The target was a DUF1801 domain-containing protein from Bacteroidota.

Target sequence: MKKVYSIEEYIEINSHFSDALTTLRSLINSTELEETIKWSMPTYCLNGKNVLGLGAFKNHCCIWFHQGVF

Starting antibody Fv, with the heavy and light chains each numbered sequentially: VH: QVQLQESGPGLVAPSQSLSITCTVSGFSIIHSEINWVRQPPGKGLEWLGMIFMHGYTAYNSALKSRLSISKDNSKSQVFLKMNSLHTDDTARYYCARFYDERFDYWGQGTTVTVSS VL: DIVLTQSPASLSASVGETVTITCRASGNVGIDLAWYQQKQGKSPQLLVYYADDLGDGVPSRFSGSGSGTQYSLKINSLQPDDFGSYYCQHSDDTPMTFGGGTKLEIK

All structures and changes in binding described here were predicted by computation, and none was measured.

In the first trial, F to M at heavy position 52 and A to F at heavy position 58 yielded a binder predicted to grip the target more firmly than the starting design. In this part of CDR-H2, M52 kept the contact with target W39 but lost S40. F58 reached target K3 and W39, where alanine had made no steady contact. The added ring may have outweighed heavy H54's lost hydrogen bond to target Y10. This design became the current lead.

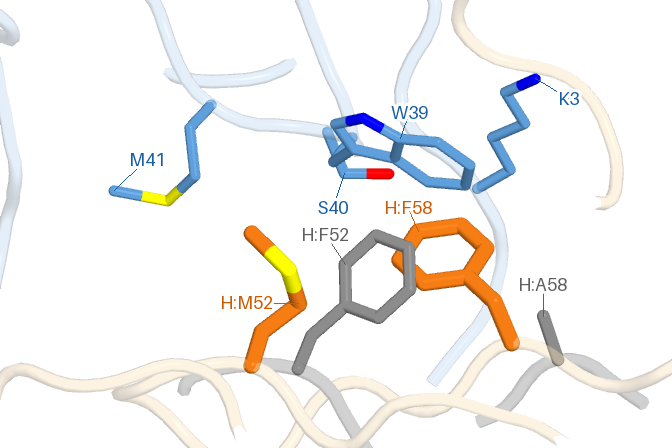
F to M at heavy 52 and A to F at heavy 58 near target K3, W39, S40 and M41, with old side chains gray, new ones orange and target residues blue. Each close-up shows one of several predicted models, with close polar atoms joined by dashes; the description keeps to bonds found in a majority of the models.

Substituting H to Y at heavy position 54 and T to I at light position 94 probably impaired binding, by the prediction. Heavy Y54 traded target M41 for F57 and H60, and light I94 lay against target W39 with a backbone hydrogen bond to K3. Heavy M52 lost W39, but the contacts did not clearly explain the decline.

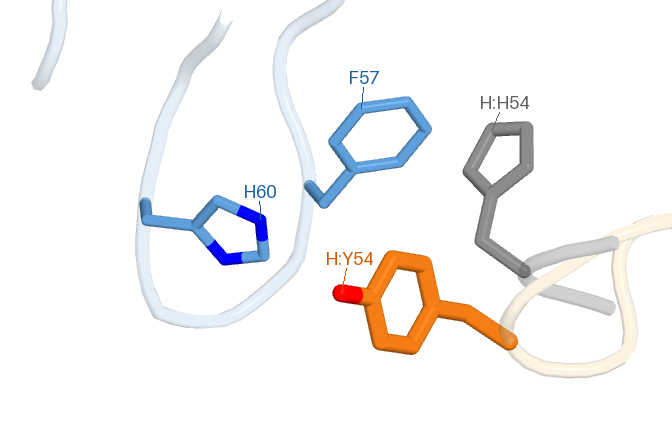
H to Y at heavy 54 near target F57 and H60, with the old binder laid onto the new pose.

Predicted affinity after three light substitutions, Y to L at position 50, D to E at position 53 and M to Y at position 96, stood below that of the current lead. In CDR-L2, leucine could not make the tyrosine's hydrogen bonds to target N50, and glutamate did not keep the salt bridge to target K49. Light Y96 hydrogen-bonded to target W39, apparently too little compensation, and the pose shifted.

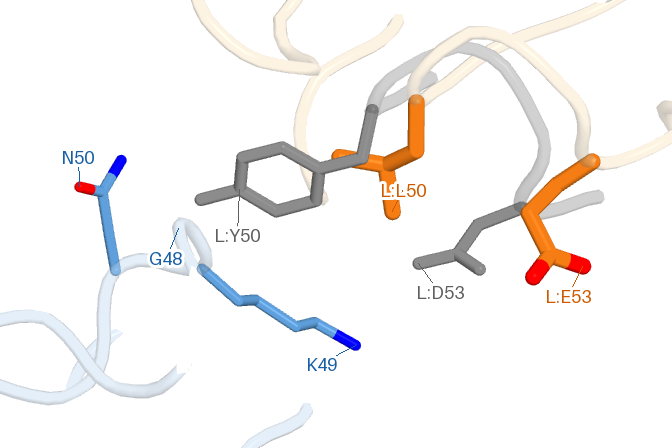
Y to L at light 50 and D to E at light 53 near target G48, K49 and N50.

Changing F to R at heavy position 58 and D to N at light position 93 gave a binder expected to hold the target less firmly than the current lead. Arginine lost target W39 and brought a positive charge close to target K3, while asparagine gave up the salt bridge to that same lysine. Both changes plausibly made K3 harder to accommodate.

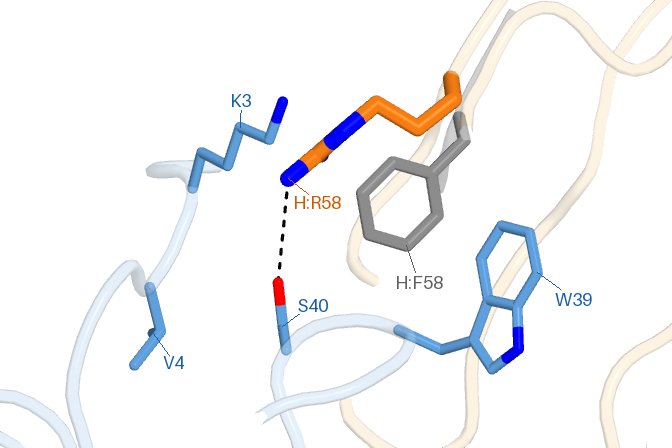
F to R at heavy 58 near target K3, V4, W39 and S40.

In the model, D to N at light position 52 with D to W at light position 93 likely weakened binding. Light position 52 only grazed target K49 before and after. In CDR-L3, W93 rested on target K3 and W39 but lost the aspartate's salt bridge and hydrogen bonds, suggesting that bulk could not replace charge there.

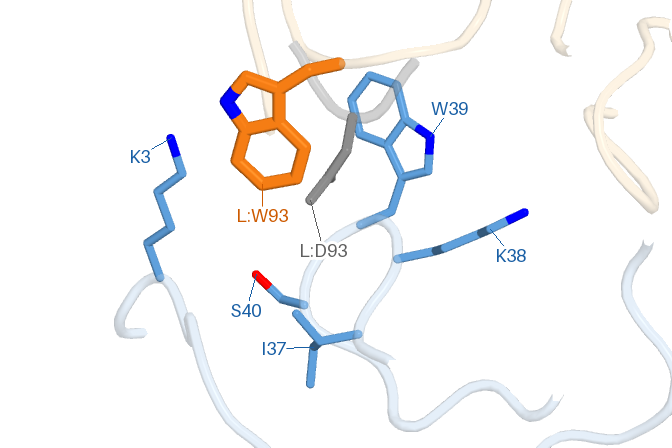
D to W at light 93 near target K3, I37, K38, W39 and S40.

After Y to F at heavy position 99 and E to G at heavy position 101, computed affinity fell below the current lead's. In CDR-H3, F99 touched target Q67 without the tyrosine's hydrogen bond to its backbone. Glycine lost the salt bridge to target K38 and the hydrogen bond to N50, and heavy D100 also let go of N50. These polar losses together may have caused the drop.

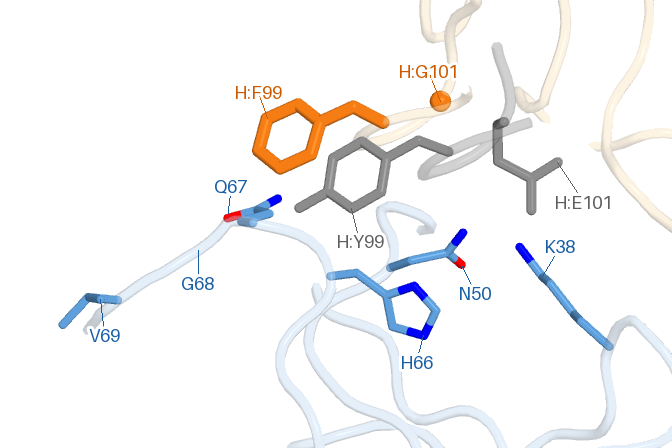
Y to F at heavy 99 and E to G at heavy 101 near target K38, N50, H66 and Q67.

Pairing M to K at heavy position 52 with D to W at light position 93 produced a far weaker predicted grip than the current lead's. Heavy K52 still lay on target W39, while light W93 scarcely reached it and again lost the bonds to target K3. The drop exceeded that of the earlier W93 trial, hinting that a charge at heavy 52 was costly.

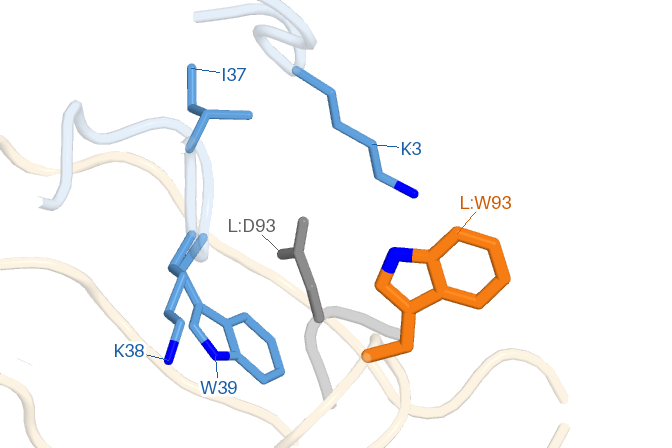
D to W at light 93 near target K3, I37, K38 and W39.

Substituting Y to F at heavy position 56 and F to K at heavy position 58 was predicted to impair binding severely. Heavy Y56 had touched target M1 and S40, and heavy F58 target K3 and W39. The variant could not be placed reliably, so repulsion between the new lysine and target K3 remained only a possibility.

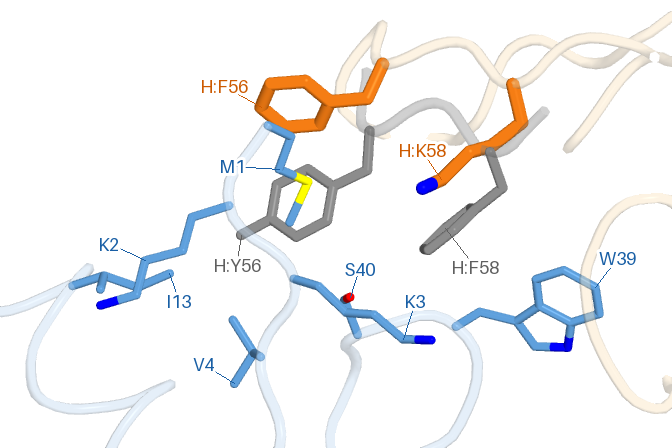
Y to F at heavy 56 and F to K at heavy 58 near target M1, K3, W39 and S40.

Modelled affinity after Y to G at heavy position 56, Y to F at light position 50 and D to S at light position 53 stood far below that of the current lead. Again the complex was too uncertain to read. The substitutions removed a ring beside target M1, a hydroxyl near target N50 and the charge paired with target K49, and any of these could have mattered.

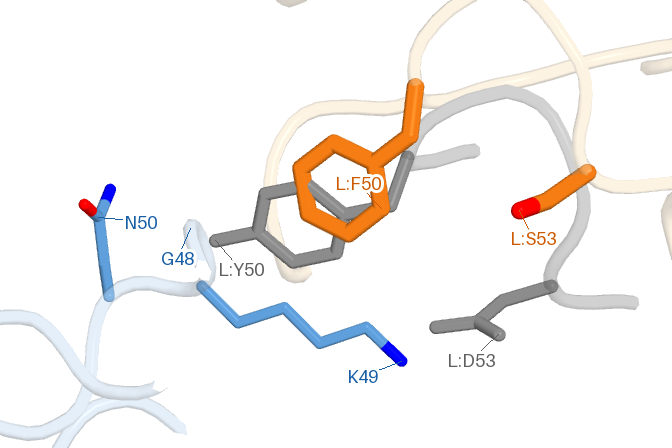
Y to F at light 50 and D to S at light 53 near target G48, K49 and N50.

Combining H to Y at heavy position 54 with I to L at light position 31 yielded a binder predicted to grip less firmly than the current lead. Heavy Y54 again moved from target M41 to F57 and H60, and light L31 kept the isoleucine's contacts with target G48 and K49. The contacts offered no clear reason.

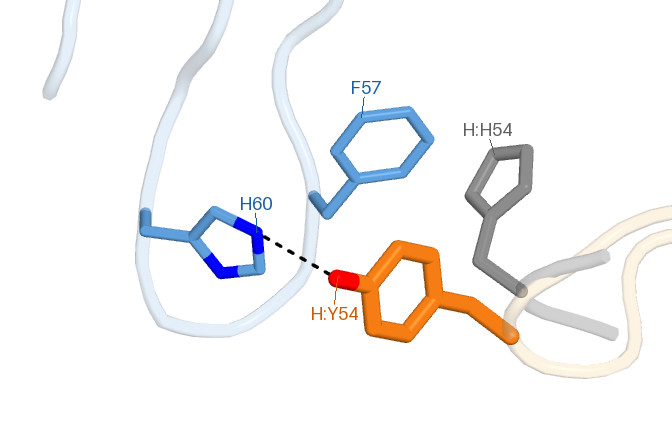
H to Y at heavy 54 near target F57 and H60, with the old binder laid onto the new pose.

Together, F to V at heavy position 58, Y to H at heavy position 99 and S to W at light position 91 probably cost a great deal of predicted binding. Heavy V58 and H99 made no steady contact, where their predecessors had reached target K3, W39, H66 and Q67. Light W91 hydrogen-bonded to target W39 through its backbone, which seemed a poor exchange for two well-placed rings.

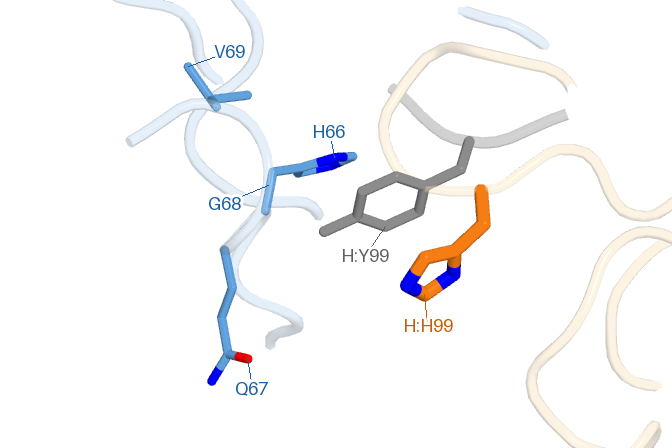
Y to H at heavy 99 near target H66, Q67, G68 and V69.

Predicted affinity after E to L at heavy position 33, E to G at heavy position 101 and D to Y at light position 92 stood above that of the current lead. Two acids without steady contacts gave way to packing side chains: L33 in CDR-H1 met target W39 and W64, and Y92 in CDR-L3 met target K38. Glycine again lost the bonds to K38 and N50, but the pose shifted and heavy M52 moved from target W39 to M41 and W64. The new packing plausibly outweighed the polar losses, and all three substitutions entered the current lead.

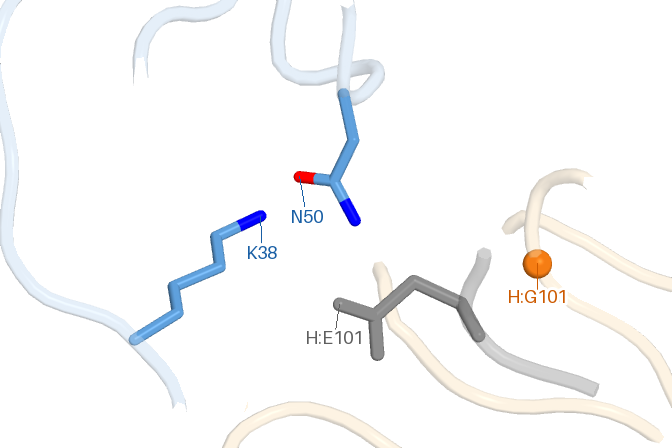
E to G at heavy 101 near target K38 and N50.

With S to I at heavy position 32 and Y to W at light position 50, the binder was expected to grip about as firmly as the current lead. Heavy position 32 made no steady contact either way. Light W50 lost the hydrogen bond to the backbone of target N50 but lay against both K49 and N50, perhaps an even trade. Neither substitution was kept.

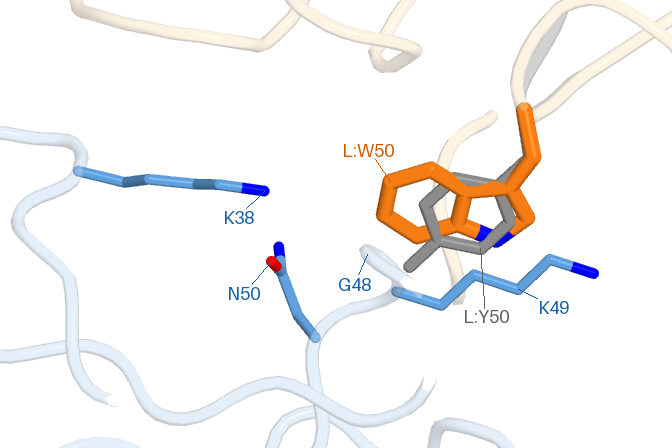
Y to W at light 50 near target K38, G48, K49 and N50.

Substituting H to Y at heavy position 54 and M to F at light position 96 probably improved modelled binding. Heavy Y54 kept target F57 and added H60, while light F96 took over the methionine's contact with target W39. Y54 had appeared in two weaker designs, so the gain may have depended on the shifted pose or on F96. Both were carried into the current lead.

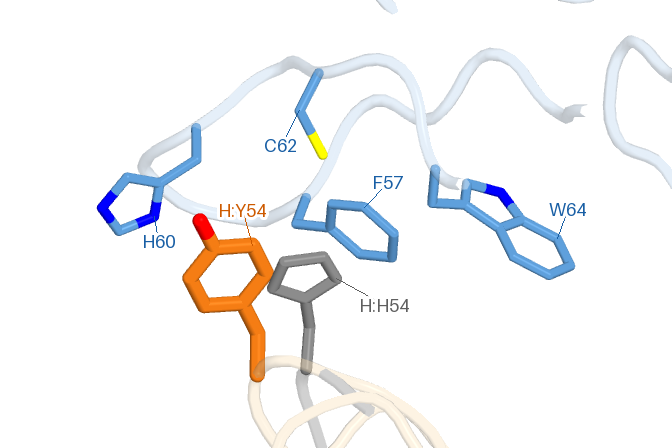
H to Y at heavy 54 near target F57, H60, C62 and W64.

Computed affinity after Y to K at heavy position 56 and Y to F at light position 50 stood below the current lead's. Heavy K56 kept target F57 but lost M1. Light F50 lost the hydrogen bond to target N50 without the extra packing that tryptophan had supplied. Heavy M52, M53 and F58 each lost a contact too, suggesting a looser CDR-H2.

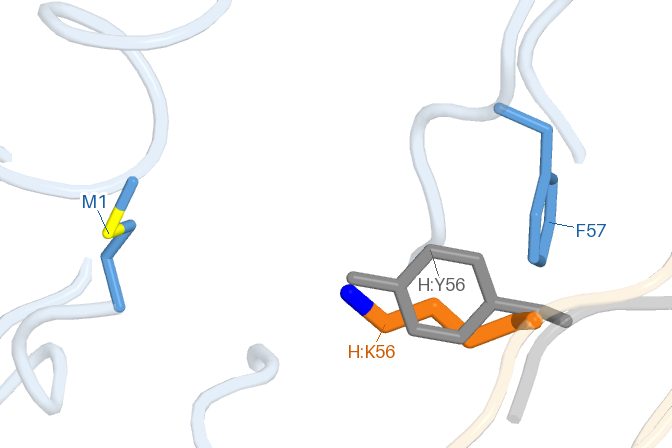
Y to K at heavy 56 near target M1 and F57.

Three heavy substitutions, Y to D at position 54, Y to T at position 56 and D to E at position 100, gave a binder predicted to hold less firmly than the current lead. D54 lost target H60, T56 lost M1 and only brushed F57, and E100 lost the hydrogen bond to Q67. Small polar side chains probably covered the surface around F57 poorly.

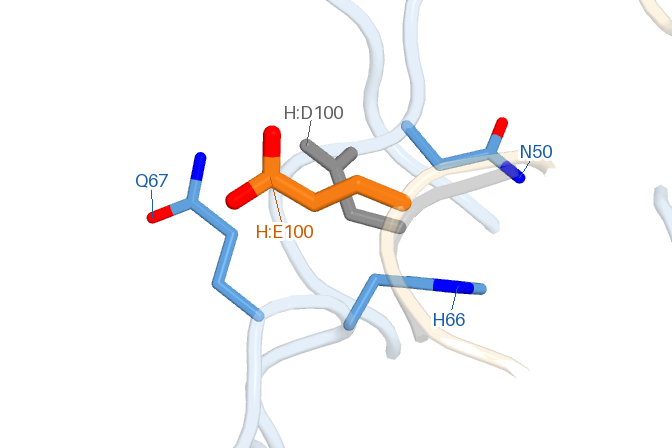
D to E at heavy 100 near target N50, H66 and Q67.

Changing Y to F at heavy position 54 and F to A at heavy position 58 likely reduced binding in the model. F54 kept target F57 and H60, whereas A58 lost M1 and W39. Heavy M52 also came away from target M41, F57 and W64, so the ring at 58 may have helped seat the loop.

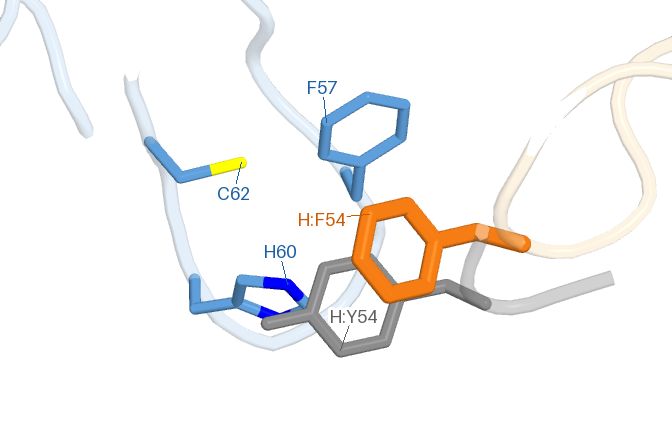
Y to F at heavy 54 near target F57, H60 and C62.

Predicted affinity after Y to T at heavy position 99 and S to G at light position 91 stood far below that of the current lead. Threonine hardly reached target Q67, and glycine lost the backbone hydrogen bond to target W39. Glycine's flexibility may have unsettled CDR-L3, although the two effects could not be separated.

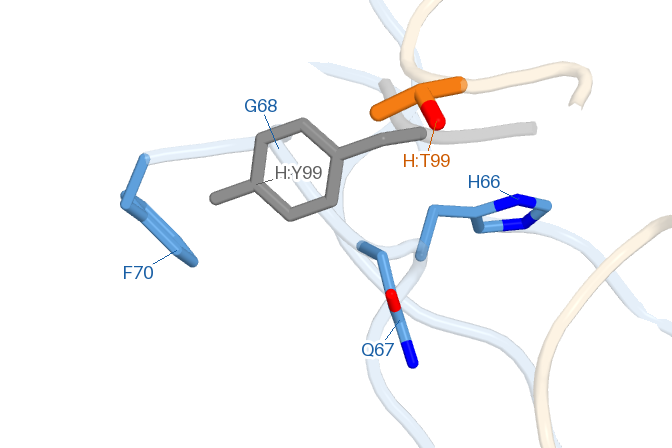
Y to T at heavy 99 near target H66, Q67, G68 and F70.

The best design overall came from the fourteenth trial. It carried heavy L33, M52, Y54, F58 and G101 with light Y92 and F96, and it was predicted to bind far better than the start, with a confidently modelled interface.

Final sequence: VH: QVQLQESGPGLVAPSQSLSITCTVSGFSIIHSLINWVRQPPGKGLEWLGMIMMYGYTFYNSALKSRLSISKDNSKSQVFLKMNSLHTDDTARYYCARFYDGRFDYWGQGTTVTVSS VL: DIVLTQSPASLSASVGETVTITCRASGNVGIDLAWYQQKQGKSPQLLVYYADDLGDGVPSRFSGSGSGTQYSLKINSLQPDDFGSYYCQHSYDTPFTFGGGTKLEIK

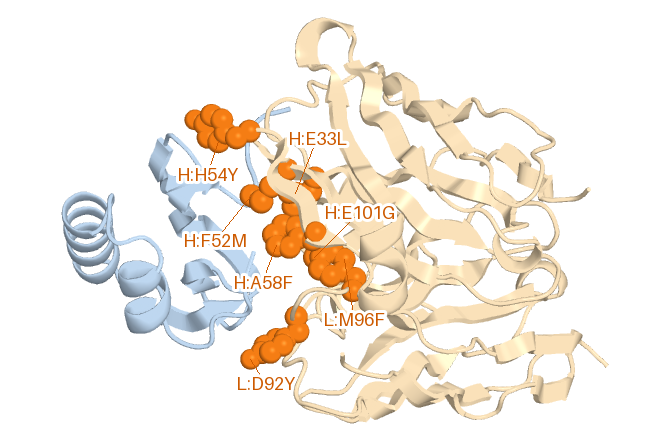
The whole final complex, with the target pale blue, the binder pale orange and side chains that differ from the start as orange spheres.

Since substitutions always came in groups, the preferences at single positions were inferences. The predictions favored surrounding target W39 with hydrophobic side chains, at heavy L33, M50, F58 and F98 and light F96. They favored methionines at heavy 52 and 53 against the strand surface around target F57 and W64, with tyrosines at heavy 54 and 56 extending to H60 and M1.

The target's lysines were best met by acids, with light D93 at K3, D32 at K38 and D53 at K49, and with light Y92 also lying against K38. Tyrosine or tryptophan at light 50 suited target K49 and N50, heavy Y99 and D100 suited Q67, and light S91 offered its backbone to W39. The predictions argued against positive charges at heavy 52, 56 and 58, against giving up the aromatic rings at heavy 56, 58 and 99, and against replacing the aspartates at light 53 and 93.